# Mutating a nanobody against Actinopolymorpha pyridoxamine 5'-phosphate oxidase

A lone tryptophan, carried on a loop, stands out in this binding site on pyridoxamine 5'-phosphate oxidase from Actinopolymorpha. The site also takes in strands and helices, with a mix of nonpolar and charged side chains.

Target sequence: MYDALTVEVLDRSECEKYLRERLLGRVVFVDSLMLAVHPVRYAVEGNYILFRTPHGAKLRAAAQRKMLAFETDHIDPGTGHGWSVVASGYAEHVTEPYEIQRLSDMVPILWSPAEGTDLVRLFIDILQGRRYRA

The binder is a 122-residue nanobody (VHH) that starts as: QVQLVESGGGSVQPGESLRLSCQASGRISDFYLVAWYRQAPGKQRELVARIYKSGTTTYGDSAWGRFTISRDNTRNTVYLQMTSLNVEDTAVYYCNGVAQVPGDPLGFKEYWGRGTQVTVSS

Predicted structure:
């Protein structure tokens, strides 16, 4: 059943479409010379991936100076059909009050605001993806 | 437990309209977003539309400016108004609600309805 899957390399517009279809992904960054992978809830606005972080200071500090990666996917475990997308770029803390107000409902605070309340946006510099079809 | 129940599906001809309803057993306003998805036979489920608690809406490519999501908190219902239907819109349409899991900042719980069939054929 899975033995004839085709792999297609996606163009940017196809990747952008798929990015808008999910709510959960993974941010990948360097933390003390090691790679860290954090699941995050996210949204896409313009050419940015928006998320909040439950470990804000560490991830925010890493994002201010280094390129981050973000991955999301949807693969049907029964058929193997689906897609994956990886974005790379630089992230920034969203600090302007009107931007915070405008964007907050797209990535709502899901628990106490004592941690992980800061909005971070990742500018999508490089966007790569694949689609799996039979 | 929260239940989502879709209604309004049916068989129509190309060019016609339908309005789908999603009613919650709890308060629909307690979800931070409610969405419509659809799945045609042999295809992956795809996003049609989302409405956030604030009222902000986003649409998947399949909507093509033909569909409108809206919410009526007094009727505890989210609607999908579909116009200019074509045969490619034939699918089961699912209501999806996403709510916070207390105490877990990455935690969410998704609630899914059983779906309502929309069939567009001549």
């Amino acid at each position: 059943m899975y033995d004839a899957l085709t792999v297609e390399v996606l163009d940017r517009s196809e990747c952008e479409k798929y990015l808008r279809e999910r709510l959960l992904g993974r941010v990948v960054f360097v933390d003390s010379l090691m790679l860290a992978v954090h699941p995050v809830r996210y949204a896409v606005e313009g050419n940015y991936i928006l998320f909040r972080t439950p470990h804000g200071a560490k991830l925010r500090a890493a994002a201010q100076r280094k390129m981050l990666a973000f991955e999301t996917d949807h693969i049907d475990p029964g058929t193997g059909h689906g897609w994956s997308v990886v974005a790379s770029g630089y992230a920034e803390h969203v600090t302007e009050p009107y931007e915070i107000q405008r964007l907050s409902d797209m990535v709502p605070i899901l628990w106490s605001p004592a941690e992980g309340t800061d909005l971070v946006r990742l500018f999508i510099d490089i966007l790569q993806g694949r689609r799996y079809r039979a | 437990q929260v239940q989502l129940v879709e209604s309004g599906g049916g068989s129509v001809q190309p060019g016609e309209s339908l309005r789908l309803s999603c009613q919650a057993s709890g308060r629909i306003s307690d979800f931070y977003l409610v969405a419509w998805y659809r799945q045609a036979p042999g295809k992956q489920r795809e996003l049609v539309a989302r409405i956030y608690k604030s009222g902000t809406t986003t649409y998947g490519d399949s909507a093509w400016g033909r569909f409108t999501i809206s919410r009526d908190n007094t009727r505890n219902t989210v609607y999908l108004q579909m116009t200019s239907l074509n045969v490619e819109d034939t699918a089961v349409y699912y209501c999806n609600g996403v709510a916070q899991v207390p105490g877990d900042p990455l935690g969410f719980k998704e609630y899914w309805g059983r779906g309502t069939q929309v069939t567009v054929s001549s």

All structures and binding effects here are inferred by computation, not observed. Numbering runs sequentially along each chain rather than following an antibody scheme. Each mutant is made from, and compared with, the template, meaning the best design so far.

## L106G

Binder L106, in CDR3, rests against target strand residues P39 and V40. Mutation to glycine is predicted to be deleterious. The mutant has no reliable modelled pose, which suggests that this patch needs a nonpolar side chain to cover it.

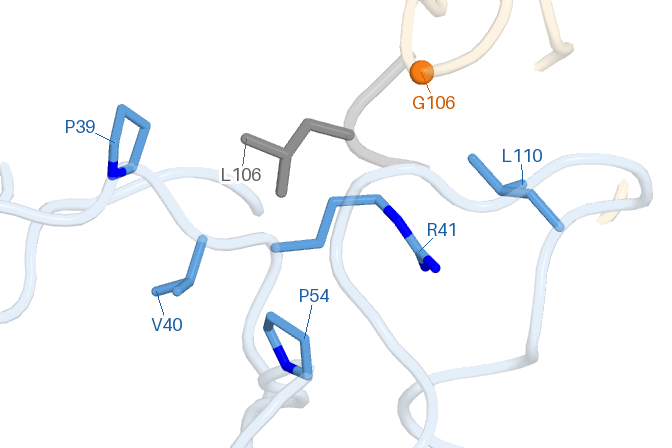
L106G is shown near target P39, V40 and R41, with the old side chain in gray, the new residue in orange and the target's residues in blue. Here and below, any dashes link polar atoms that lie close in one sampled model; only those that persist from model to model count as bonds in the text.

## Y32V

In CDR1, binder Y32 lies against target P108. The valine mutant ranks lower and cannot be placed on the target with confidence. A short, branched side chain probably cannot replace an aromatic ring against proline.

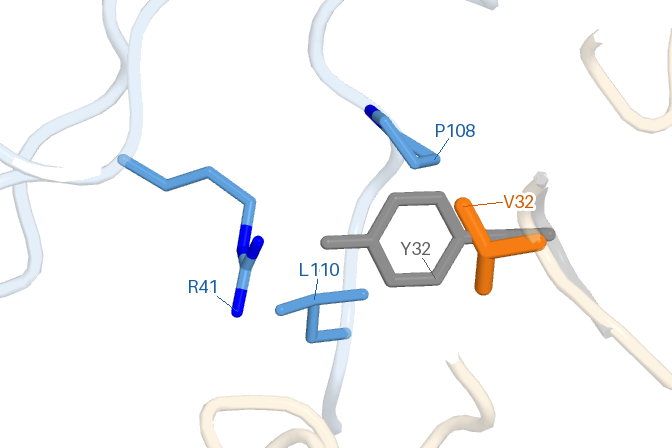
Y32V is laid onto the template's pose, beside target R41, P108 and L110.

## Q100D

Binder Q100, in CDR3, contacts target L110. Aspartate is predicted to be beneficial, and this mutant becomes the template. D100 keeps that contact and forms a salt bridge with target R41, a likely source of the gain. The backbone of binder G107 also hydrogen-bonds to R41, while binder Y32 gains packing against target M106 and a hydrogen bond to its backbone.

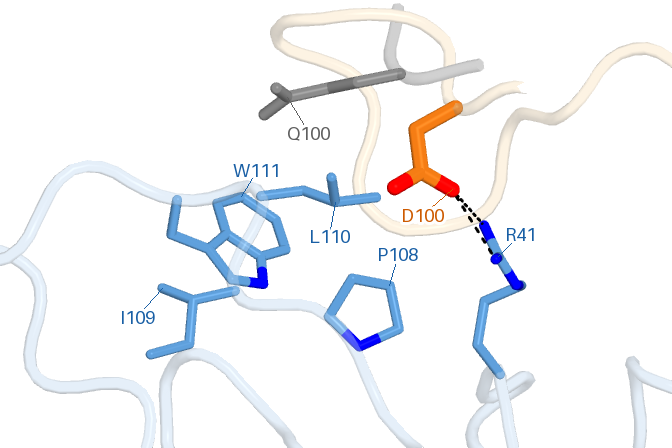
Q100D appears with target R41, P108, L110 and W111.

## T58I

Binder T58, in CDR2, only grazes target M106. Isoleucine ranks about level and is not kept. It brushes target R20, V44 and M106. New packing elsewhere, on target L23, L110 and W111, may offset the loss of the binder's D100 salt bridge and of Y32's contacts with target M106.

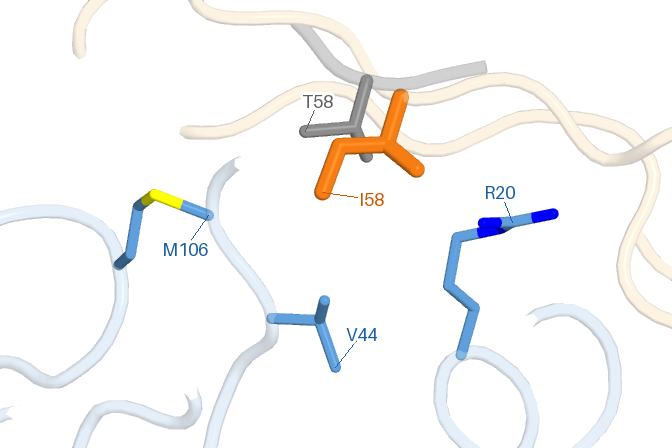
T58I is drawn with target R20, V44 and M106.

## S54K

CDR2 residue S54 touches and hydrogen-bonds to D105, on a target helix. With lysine here the design ranks far higher and becomes the template. K54 still lies against D105, and the backbone of binder residues 53 to 56 now hydrogen-bonds to that aspartate. Lysine suits an acidic neighbour, but no salt bridge is modelled, so the gain more plausibly comes from the loop's backbone cradling the carboxylate.

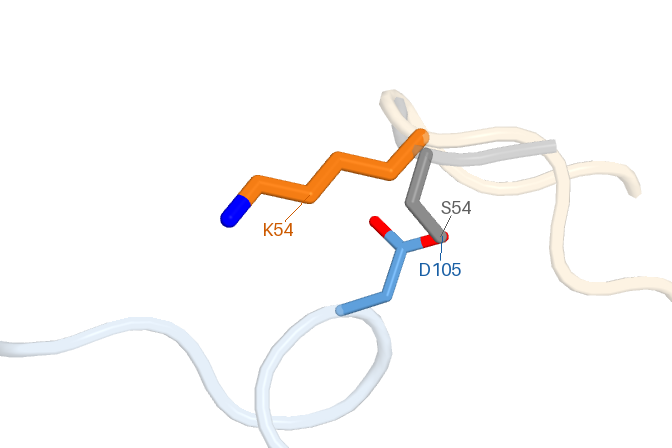
S54K is shown beside target D105.

## G103S

Binder G103, in CDR3, makes glancing contact with target W111. Serine is predicted to be deleterious. It finds no lasting contact, and the binder loses the D100 salt bridge, the Y32 hydrogen bond and L106's packing against target P39. Glycine may allow a loop shape that supports these interactions.

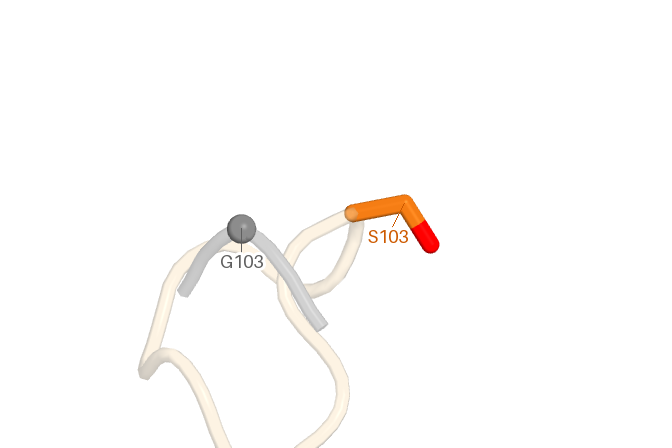
G103S is shown with no target residue close enough to draw.

## L106F

In this template, binder L106 covers target L24, P39 and V40. Phenylalanine is predicted to be neutral, so leucine stays. The ring keeps those partners and reaches target W111, while framework residues Y37 and Q44 gain contacts with target E14, K17 and R20. Either large nonpolar side chain seems adequate, and the added contacts bring no evident advantage.

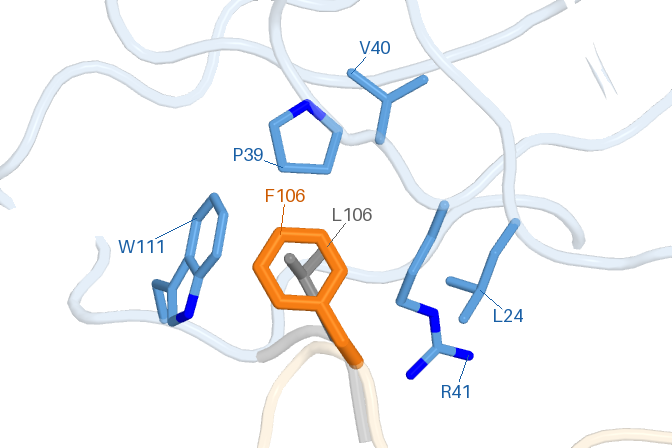
L106F appears among target L24, P39, V40 and W111.

## D100W

Binder D100 pairs with target R41 and now lies against target W111. The tryptophan mutant ranks about the same, leaving the template unchanged. W100 packs against target L24, R41 and L110, and binder L47 and T58 add packing elsewhere. This may compensate for losing the salt bridge and binder G107's hydrogen bond.

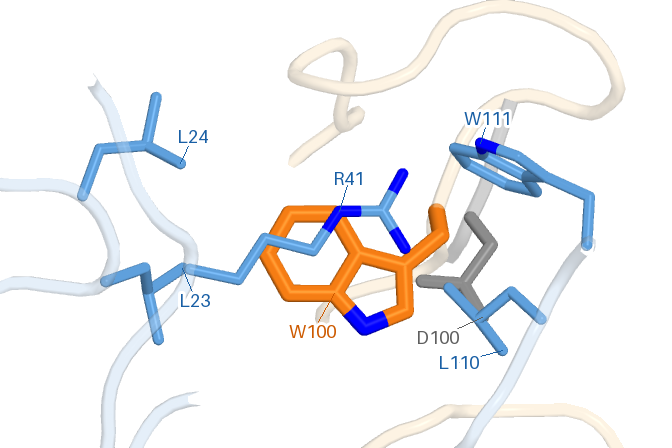
D100W is drawn with target L24, R41, L110 and W111.

## L106N

Asparagine replaces the binder leucine that covers target L24, P39 and V40. The mutant ranks lower. N106 retains only L24, and binder K53 loses its backbone bond to target D105, although framework Y37 and Q44 gain contacts. Since asparagine is close to leucine in size, its polarity is the likely problem.

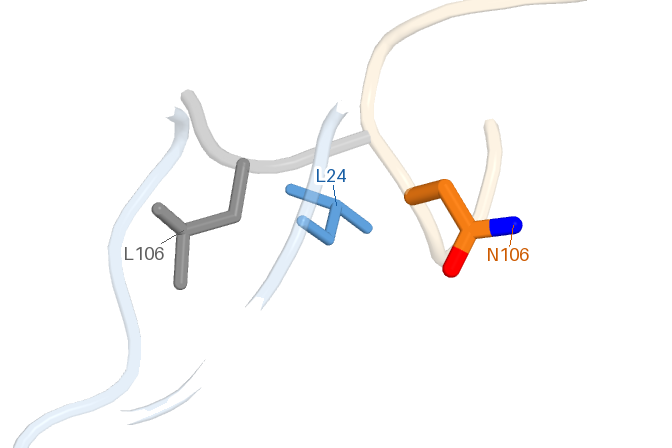
L106N is shown near target L24, with the template laid onto the mutant's pose.

## K53R

Binder K53, in CDR2, hydrogen-bonds to target D105 through its backbone. Arginine is predicted to be neutral and is not carried forward. R53 only skims D105, so this particular bond appears dispensable.

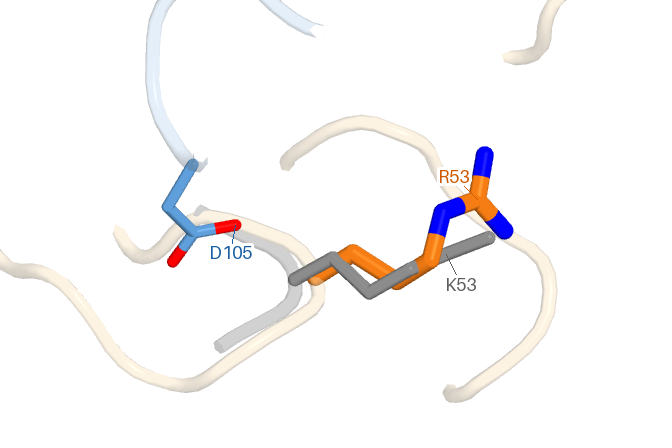
K53R appears beside target D105.

## F108G

CDR3 residue F108 sits against target L23 and L24. Replacing it with glycine is predicted to be deleterious. Only a faint contact with target R41 remains, and the cost probably comes from uncovering the leucines.

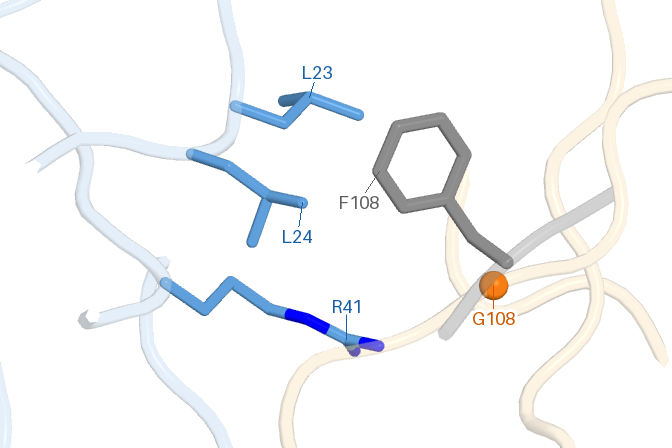
F108G is drawn with target L23, L24 and R41.

## Y52V

Binder Y52, in CDR2, leans on target D105 and M106. The valine mutant ranks far lower. No dependable pose emerges, suggesting that the tyrosine's reach and broad face help seat CDR2 on this helix.

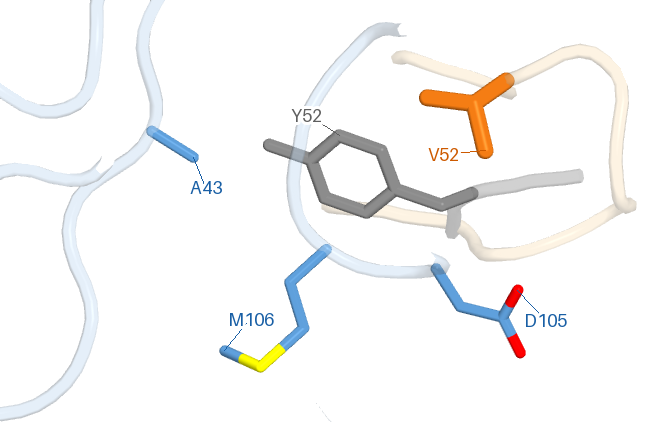
Y52V is shown with target A43, D105 and M106.

## V101F

Binder V101, in CDR3, has no consistent contact with the target. Phenylalanine leaves the ranking essentially unchanged and is not kept. It finds no steady partner either, which probably explains the indifference.

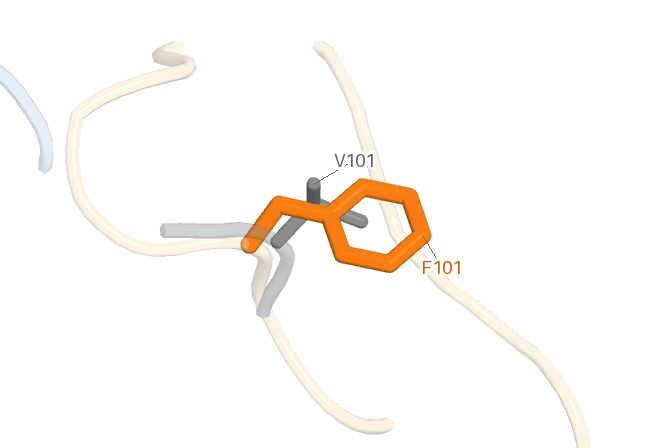
V101F appears with no target residue near enough to draw.

## G55Y

The backbone of binder G55, in CDR2, hydrogen-bonds to target D105. Tyrosine is predicted to be neutral, and glycine stays. The bond survives, presumably because it does not rely on the side chain.

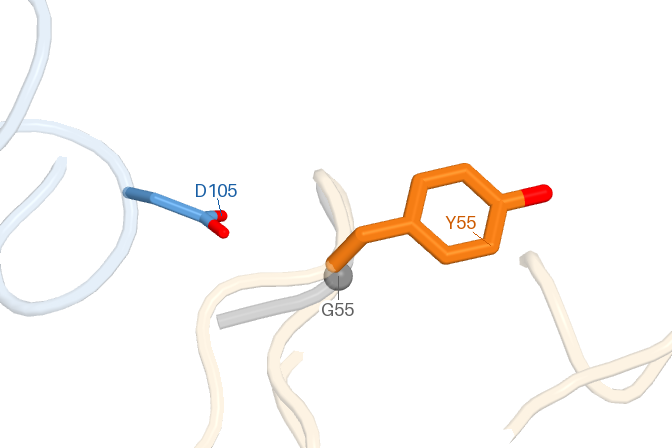
G55Y is drawn beside target D105.

## L33F

Binder L33, in CDR1, just reaches target L23. The phenylalanine mutant ranks higher and becomes the template. F33 packs against L23, plausibly filling space that leucine leaves open. Framework Y37 and Q44 also hydrogen-bond to the backbone of target R20 and E14, respectively. Those bonds appear in L106F and L106N without a better ranking, so the ring's packing is the likelier cause.

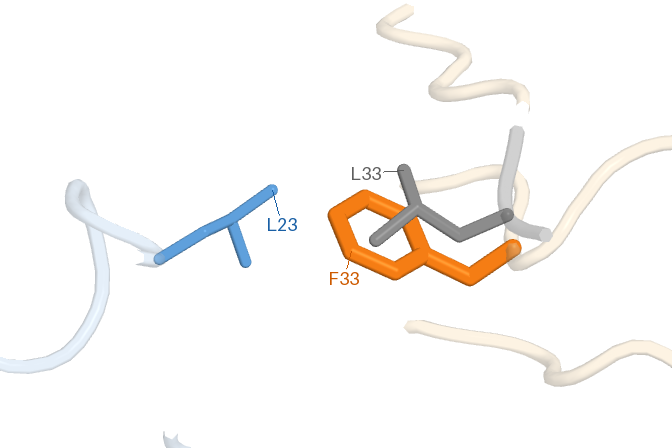
L33F is shown with target L23.

## The final design and what the target wants

The best design carries L33F, S54K and Q100D. It ranks far higher than the start, and its interface is predicted with confidence.

Final sequence: QVQLVESGGGSVQPGESLRLSCQASGRISDFYFVAWYRQAPGKQRELVARIYKKGTTTYGDSAWGRFTISRDNTRNTVYLQMTSLNVEDTAVYYCNGVADVPGDPLGFKEYWGRGTQVTVSS

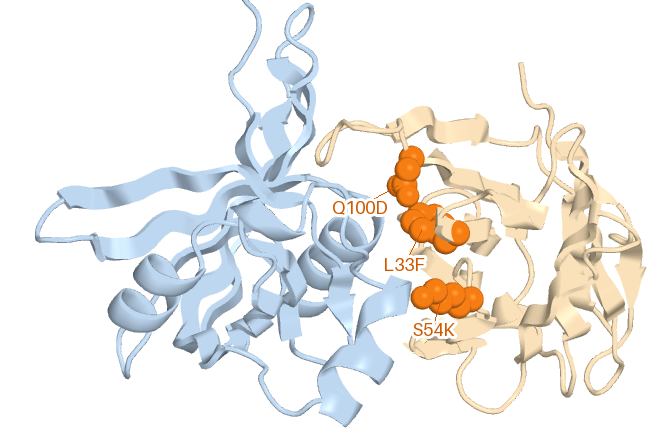
The whole final complex shows the target in pale blue and the binder in pale orange, with side chains that differ from the start as orange spheres.

The predictions favor large nonpolar side chains over target L23, L24, P39 and V40: phenylalanine at binder positions 33 and 108, and leucine or phenylalanine at 106. They also favor keeping the binder's tyrosines at 32 and 52, against the target stretch from D105 to P108.

For polar contacts, they favor a CDR2 backbone gathered around target D105, with lysine at binder position 54. Facing target R41, binder position 100 does about equally well with aspartate's charge or tryptophan's packing. Framework residues complete the modelled interface, including salt bridges from binder R45 and E46 to target E21 and K17, though no mutant tests them.

The substitutions tried at binder positions 53, 55, 58 and 101 make little predicted difference. The changes to avoid in the binder are shrinking Y32, L106, F108 or especially Y52, making position 106 polar, and replacing G103 with serine.